Designing a minibinder against a GNAT family acetyltransferase from Leucobacter komagatae

Target sequence: MRLAREADVGAIFAVRLAVRENVLTMAELARLGVTPESFRELIRASADTWVAERDGIVVGFGSVDREEGSVFALFVDPGSSGLGIGDAILSRLEASLFADCETIWLETGAESGAAQFYARRGWRVTVALADGDVRMEKSRSASVGGPGASRR

Starting binder: SDEGLTPEEREEARLRRKVQINLLGPTPDMPSHHKRIIAKWLRNQIAAAERSGAPQEDIDFLRETLGRVQ

The predicted pose of the binder on its target:
Amino acid sequence: MRLAREADVGAIFAVRLAVRENVLTMAELARLGVTPESFRELIRASADTWVAERDGIVVGFGSVDREEGSVFALFVDPGSSGLGIGDAILSRLEASLFADCETIWLETGAESGAAQFYARRGWRVTVALADGDVRMEKSRSASVGGPGASRR
Amino acid sequence: SDEGLTPEEREEARLRRKVQINLLGPTPDMPSHHKRIIAKWLRNQIAAAERSGAPQEDIDFLRETLGRVQ
Repeated sequence: MRLAREADVGAIFAVRLAVRENVLTMAELARLGVTPESFRELIRASADTWVAERDGIVVGFGSVDREEGSVFALFVDPGSSGLGIGDAILSRLEASLFADCETIWLETGAESGAAQFYARRGWRVTVALADGDVRMEKSRSASVGGPGASRR
Repeated sequence: SDEGLTPEEREEARLRRKVQINLLGPTPDMPSHHKRIIAKWLRNQIAAAERSGAPQEDIDFLRETLGRVQ
């Protein structure tokens, strides 16, 4: 696990496109100001996006919003599913957020596989949202190990 | 660095970042909160384009895009 670099932008695009069918063309995205260069600028401006590599190939990425304390994005190439890559990404995003936040949050579909994935990782539903989503939260104290953490 | 930005400018930068991540590959069945974020940003862009007197072609594109991601 490592922070995304500008050189990762092509691979991040490839992972995101492999997950879902595109609705917008690259030309349409460019008209909205979404381009490889605008994404490189985002990577330069913040340490908020992390990549997972397998055999030197980027196979997943995730992103946080540090100001609000949230996990915003987590994507894994479908060809690499079931390898614990999602777990590794989430663990890094949690560690990054817990450096500055006591409680972190995300929103996801209440009946989704993502909600079950987060629940198995110690996230709790705290708010039911109107459109079939939930807010889930995790606290720094819940993520800390047992009594031997500082003295063992 | 976004130091020295007003709270409003910081919120726009945060929203734009989330839009960029989601618009790399928007889908009809993306999670509802991603759709809400993209739609909010597009509505803000439409409002700004209307206030500035942008070409109708550009406003129409934004409105069409909003319809495709909701």

All structures and changes in binding described here come from computation, not from measurement.

1. The first candidate carries the swap R10L, and predicted binding is greatly reduced relative to the reference, the best design so far (here, the starting binder). In the reference, Arg10 of the binder's first helix forms a salt bridge with target Glu67. Leucine cannot pair with a carboxylate, which may contribute, but the candidate has no reliable pose in which to check this.

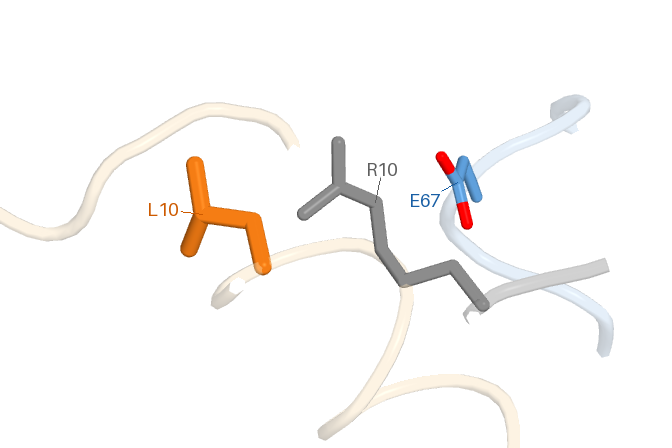
R10L overlaid on the earlier pose near target Glu67, with the old side chain in gray, the new one in orange and target residues in blue. These views use one predicted model apiece and draw its polar contacts as dashes; the text goes by what most predictions agree on, which may be fewer bonds.

2. With S1Q, predicted binding is essentially unchanged. Neither serine nor glutamine at the binder's N-terminus makes a steady contact with the target, so the starting design remains the reference.

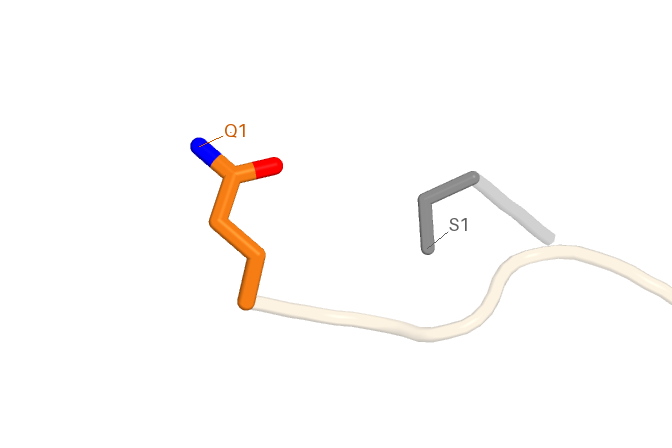
S1Q, with no target residue near enough to draw.

3. L23I reduces predicted binding. Leu23, in the binder's first helix, rests against target Val34, whereas the isoleucine candidate cannot be placed with confidence. Isoleucine is just as hydrophobic but branches nearer the backbone, so it may suit the helix or the available space less well.

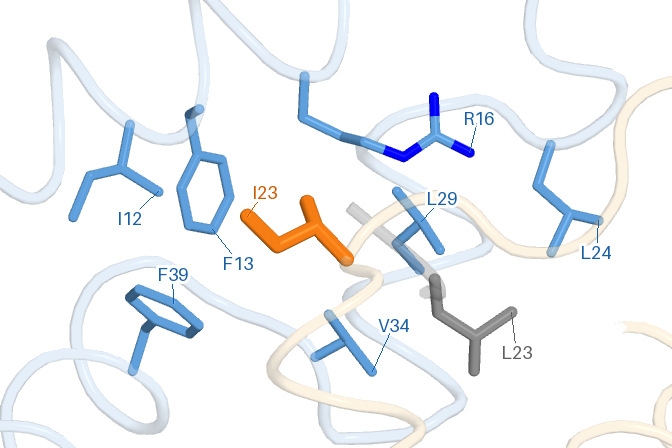
L23I among target Phe13, Leu29, Val34 and Phe39.

4. R17M leaves predicted binding about level. Arg17 of the first helix lies against target Leu42; methionine keeps that contact and also reaches target Phe72, while other contacts come and go nearby. The position seems to need a chain to pack with more than a charge. The swap is not kept.

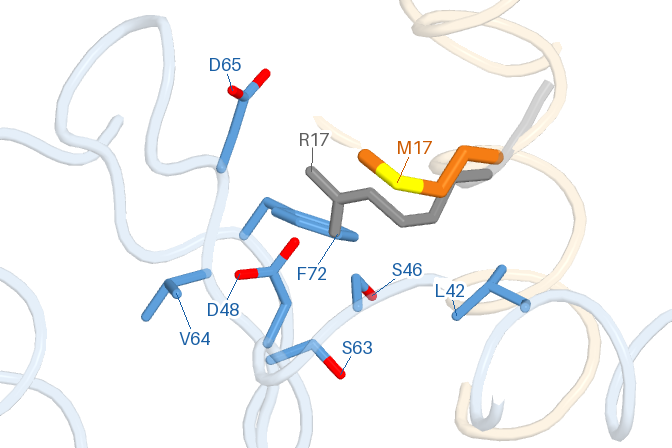
R17M with target Leu42, Asp65 and Phe72.

5. For F61G, predicted binding is reduced. The binder's Phe61, in the third helix, covers target Glu28, Arg31 and Leu32. Glycine removes that surface and is a poor helix former. Either could matter, though the candidate's pose is too uncertain to tell.

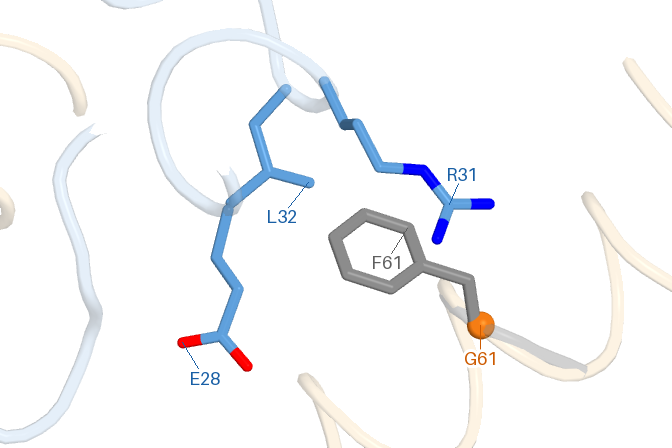
F61G overlaid on the earlier pose beside target Glu28, Arg31 and Leu32.

6. R36M also reduces predicted binding. From the binder's second helix, Arg36 forms salt bridges with target Glu107 and Asp133. Methionine finds no steady partner, and binder His33 loses its hydrogen bond to the Glu107 backbone. This acidic patch appears to favor a positive charge.

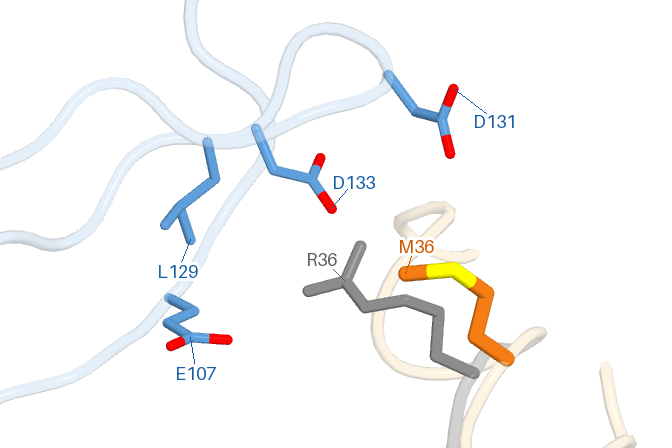
R36M facing target Glu107, Asp131 and Asp133.

7. P26M improves predicted binding and becomes the reference. Pro26, in the loop after the binder's first helix, touches target Leu24. Methionine packs against both Val23 and Leu24 of the target and makes a backbone-to-backbone hydrogen bond with Val23. Proline has no amide hydrogen to donate, so the gain may come from the backbone as well as the side chain.

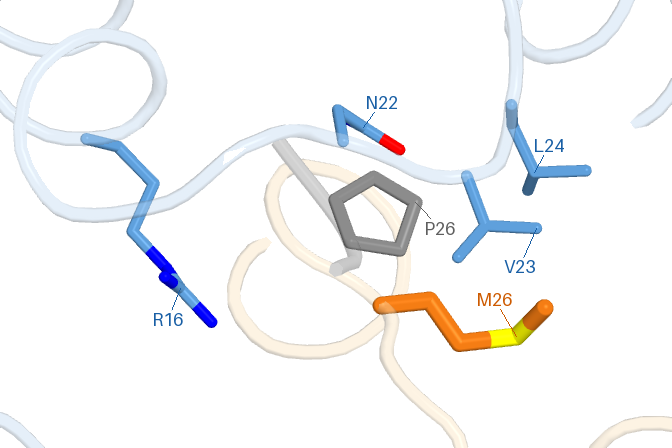
P26M alongside target Asn22, Val23 and Leu24.

8. With G25F, predicted binding is improved, and this swap is carried forward too. Gly25, at the end of the first helix, offers only a backbone hydrogen bond to target Arg16. Phenylalanine packs against the target's Arg16, Phe61 and Phe75, while the binder's Leu24 now supplies a backbone bond to Arg16. A nonpolar ring probably fills space that glycine leaves empty.

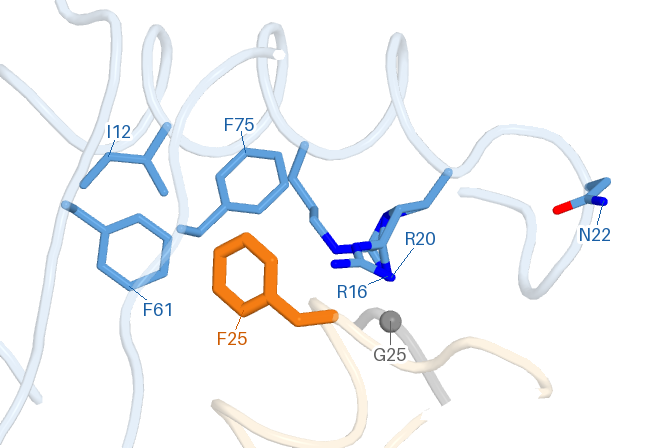
G25F among target Ile12, Arg16, Phe61 and Phe75.

9. Predicted binding is sharply reduced by Q20R. Gln20 of the binder's first helix lies against target Val34 and Leu42 and hydrogen bonds to Ser38. Arginine gains a salt bridge with target Glu41 but gives up the Ser38 hydrogen bond and the Leu42 contact, and binder Ile21 parts from target Phe39. A long, charged chain seems ill suited to this partly hydrophobic spot, even with an acid in reach.

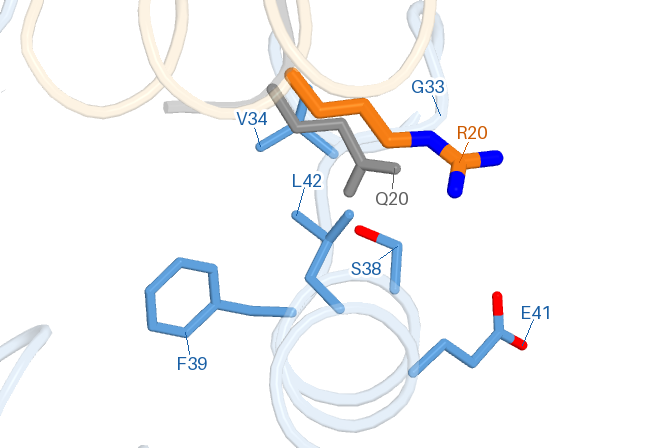
Q20R with target Val34, Ser38, Glu41 and Leu42.

10. D58E makes no appreciable difference to predicted binding and is not kept. Asp58, in the binder's third helix, forms a salt bridge with target Arg31. The longer glutamate loses it, but the neighboring binder Glu57 pairs with Arg31 instead, which may compensate.

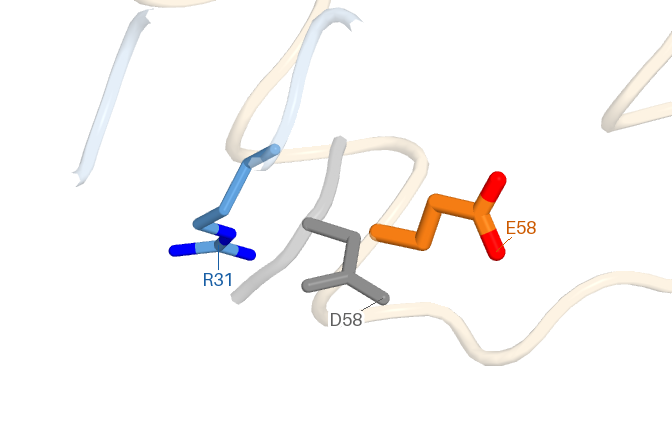
D58E near target Arg31.

11. Under E57R, predicted binding is about the same. In the reference, where Asp58 holds the salt bridge, binder Glu57 only grazes target Arg31, and arginine does likewise. Reversing the charge probably matters little at such a peripheral position.

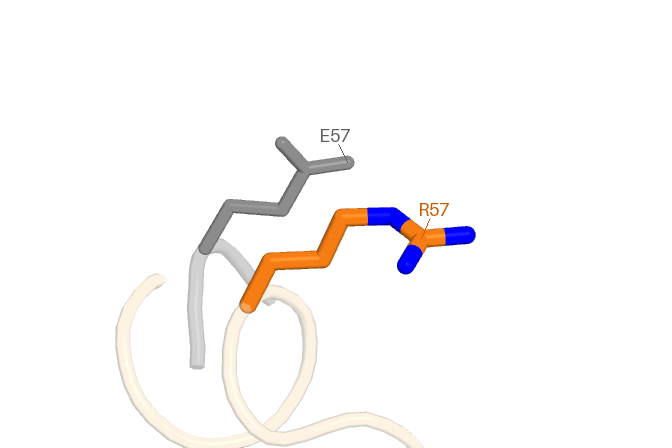
E57R, with no target residue within drawing range.

12. F25Y reduces predicted binding. Like the binder's phenylalanine, tyrosine packs against target Arg16, Phe61 and Phe75, and it even adds a backbone hydrogen bond to Arg16. The contacts therefore do not explain the loss. One possibility is that the hydroxyl is costly to bury among nonpolar rings.

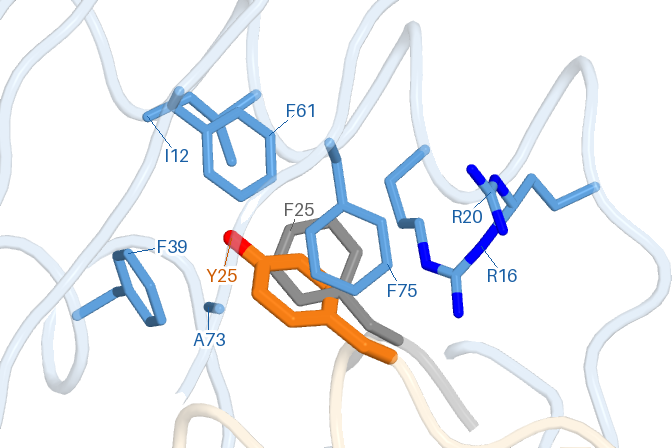
F25Y among target Ile12, Arg16, Phe61 and Phe75.

13. Q20N leaves predicted binding essentially unchanged. Asparagine preserves the hydrogen bond to target Ser38 and the packing on Val34 and Leu42, and also touches Phe39. A shorter neutral amide can apparently do the same job, and the reference keeps Gln20.

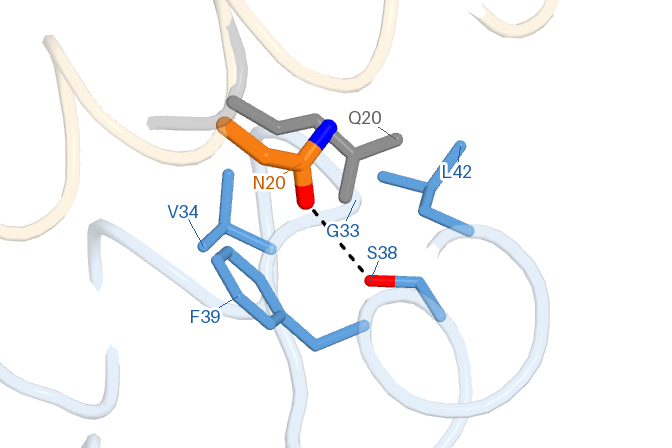
Q20N with target Val34, Ser38, Phe39 and Leu42.

14. With Q20K, predicted binding is greatly reduced. Lysine holds on to target Val34 but loses Ser38 and Leu42, and binder Ile21 again leaves target Phe39. Both long cations disturb the same contacts, which the amides retain, suggesting that this site prefers a neutral hydrogen-bonding group.

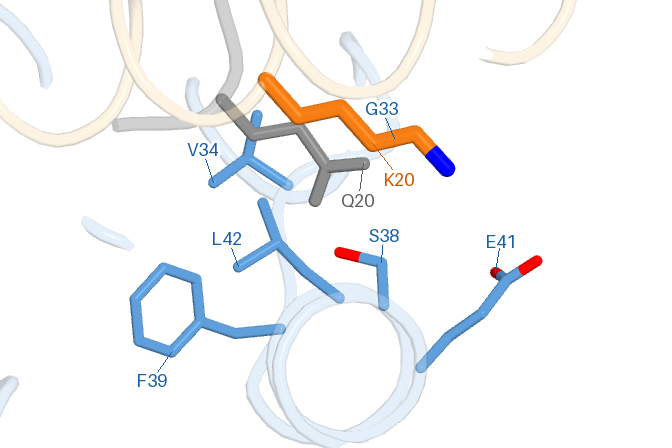
Q20K with target Val34, Ser38, Glu41 and Leu42.

15. N22A improves predicted binding, giving a new reference. Asn22 of the binder's first helix packs against target Phe72, which alanine hardly reaches. Elsewhere, binder Arg17, Gln20 and Ser32 gain packing on target Ala45, Ser38 and Asp133 respectively, although binder Arg14 loses a salt bridge and Arg17 a hydrogen bond. These trades offer no clear explanation. Alanine may stabilize the helix, or spare a polar group from lying against an aromatic ring.

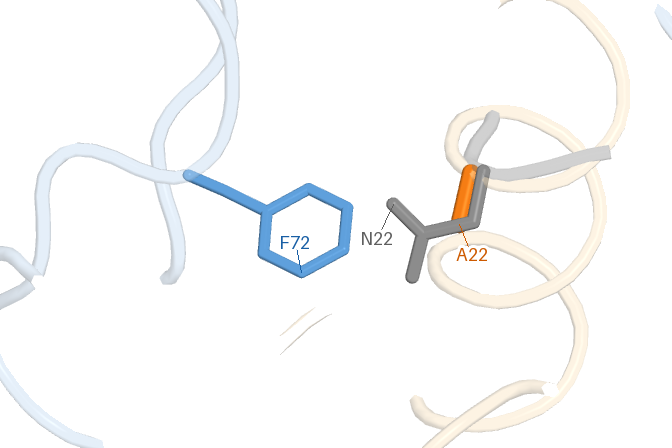
N22A next to target Phe72.

16. After L24A, predicted binding is roughly unchanged. The binder's Leu24, late in the first helix, packs against target Phe13, Arg16, Val34 and Phe39. Alanine retains only the Phe39 contact and the backbone hydrogen bond to Arg16. New packing by binder Ala22 and Leu23 may offset the loss; in any case, a side chain with many neighbors need not be essential. Leucine stays.

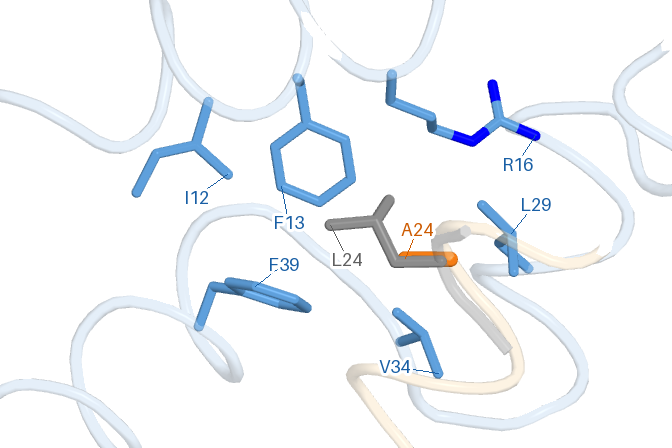
L24A among target Phe13, Arg16, Val34 and Phe39.

17. H33Q has little effect on predicted binding and is not adopted. His33 of the binder's second helix lies against target Phe72, Trp105 and Glu107. Glutamine keeps this packing and adds hydrogen bonds involving target Ser70 and Glu107. These bring no evident gain, perhaps because they only replace bonds to water.

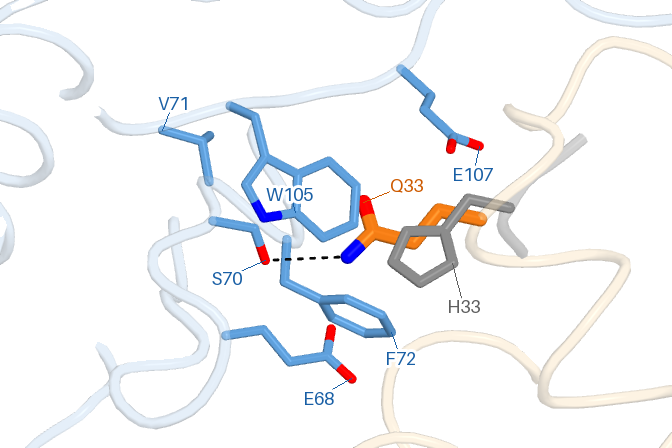
H33Q with target Ser70, Phe72, Trp105 and Glu107.

18. For K18R, predicted binding is about unchanged. In the binder's first helix, lysine and arginine both pack against target Asp65 and Phe72 and form salt bridges with Asp65 and Glu68. Either cation seems to serve, and Lys18 is retained.

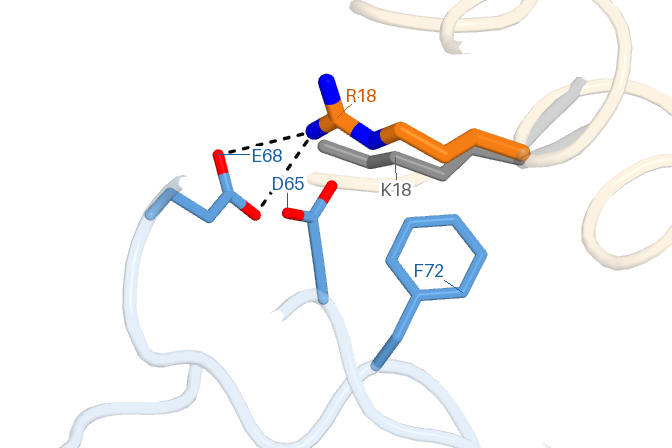
K18R with target Asp65, Glu68 and Phe72.

The best design overall is candidate 15, which carries N22A/G25F/P26M. Its predicted binding is greatly improved over the start, and its interface is modelled with confidence.

Final binder: SDEGLTPEEREEARLRRKVQIALLFMTPDMPSHHKRIIAKWLRNQIAAAERSGAPQEDIDFLRETLGRVQ

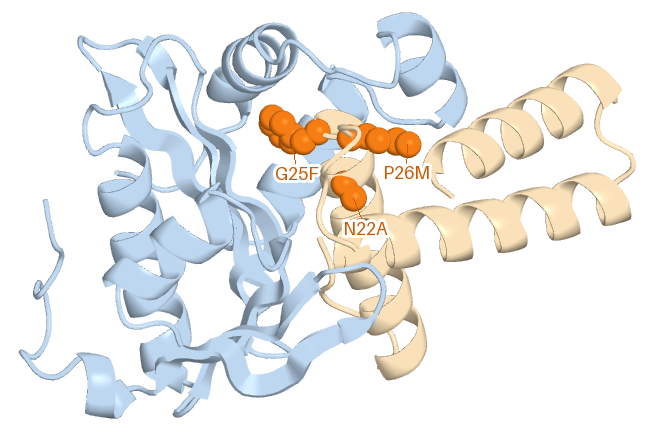
The final complex, with the target in pale blue, the binder in pale orange and the side chains that differ from the start as orange spheres.

The predictions favor a hydrophobic center built on the end of the binder's first helix and the following loop. That means leucine at 23 against target Leu32 and Val34, phenylalanine at 25 against target Ile12, Arg16, Phe61 and Phe75, and methionine at 26, whose backbone pairs with target Val23. Binder Ile21 also sits in this center, though it is untested. Position 20 does best with a neutral amide that reaches target Ser38, and position 22 prefers alanine to asparagine.

Around this center, the predictions favor keeping the binder's Phe61 over target Glu28, Arg31 and Leu32, Arg36 opposite target Glu107, and lysine or arginine at 18 opposite target Asp65 and Glu68. Arg10 is worth keeping too, although it has no steady contact in the final model. Binder positions 1, 17, 24, 33, 57 and 58 tolerate the one swap tried at each. The choices to avoid are a long cation at 20, leucine at 10, isoleucine at 23, tyrosine or glycine at 25, proline at 26, methionine at 36 and glycine at 61.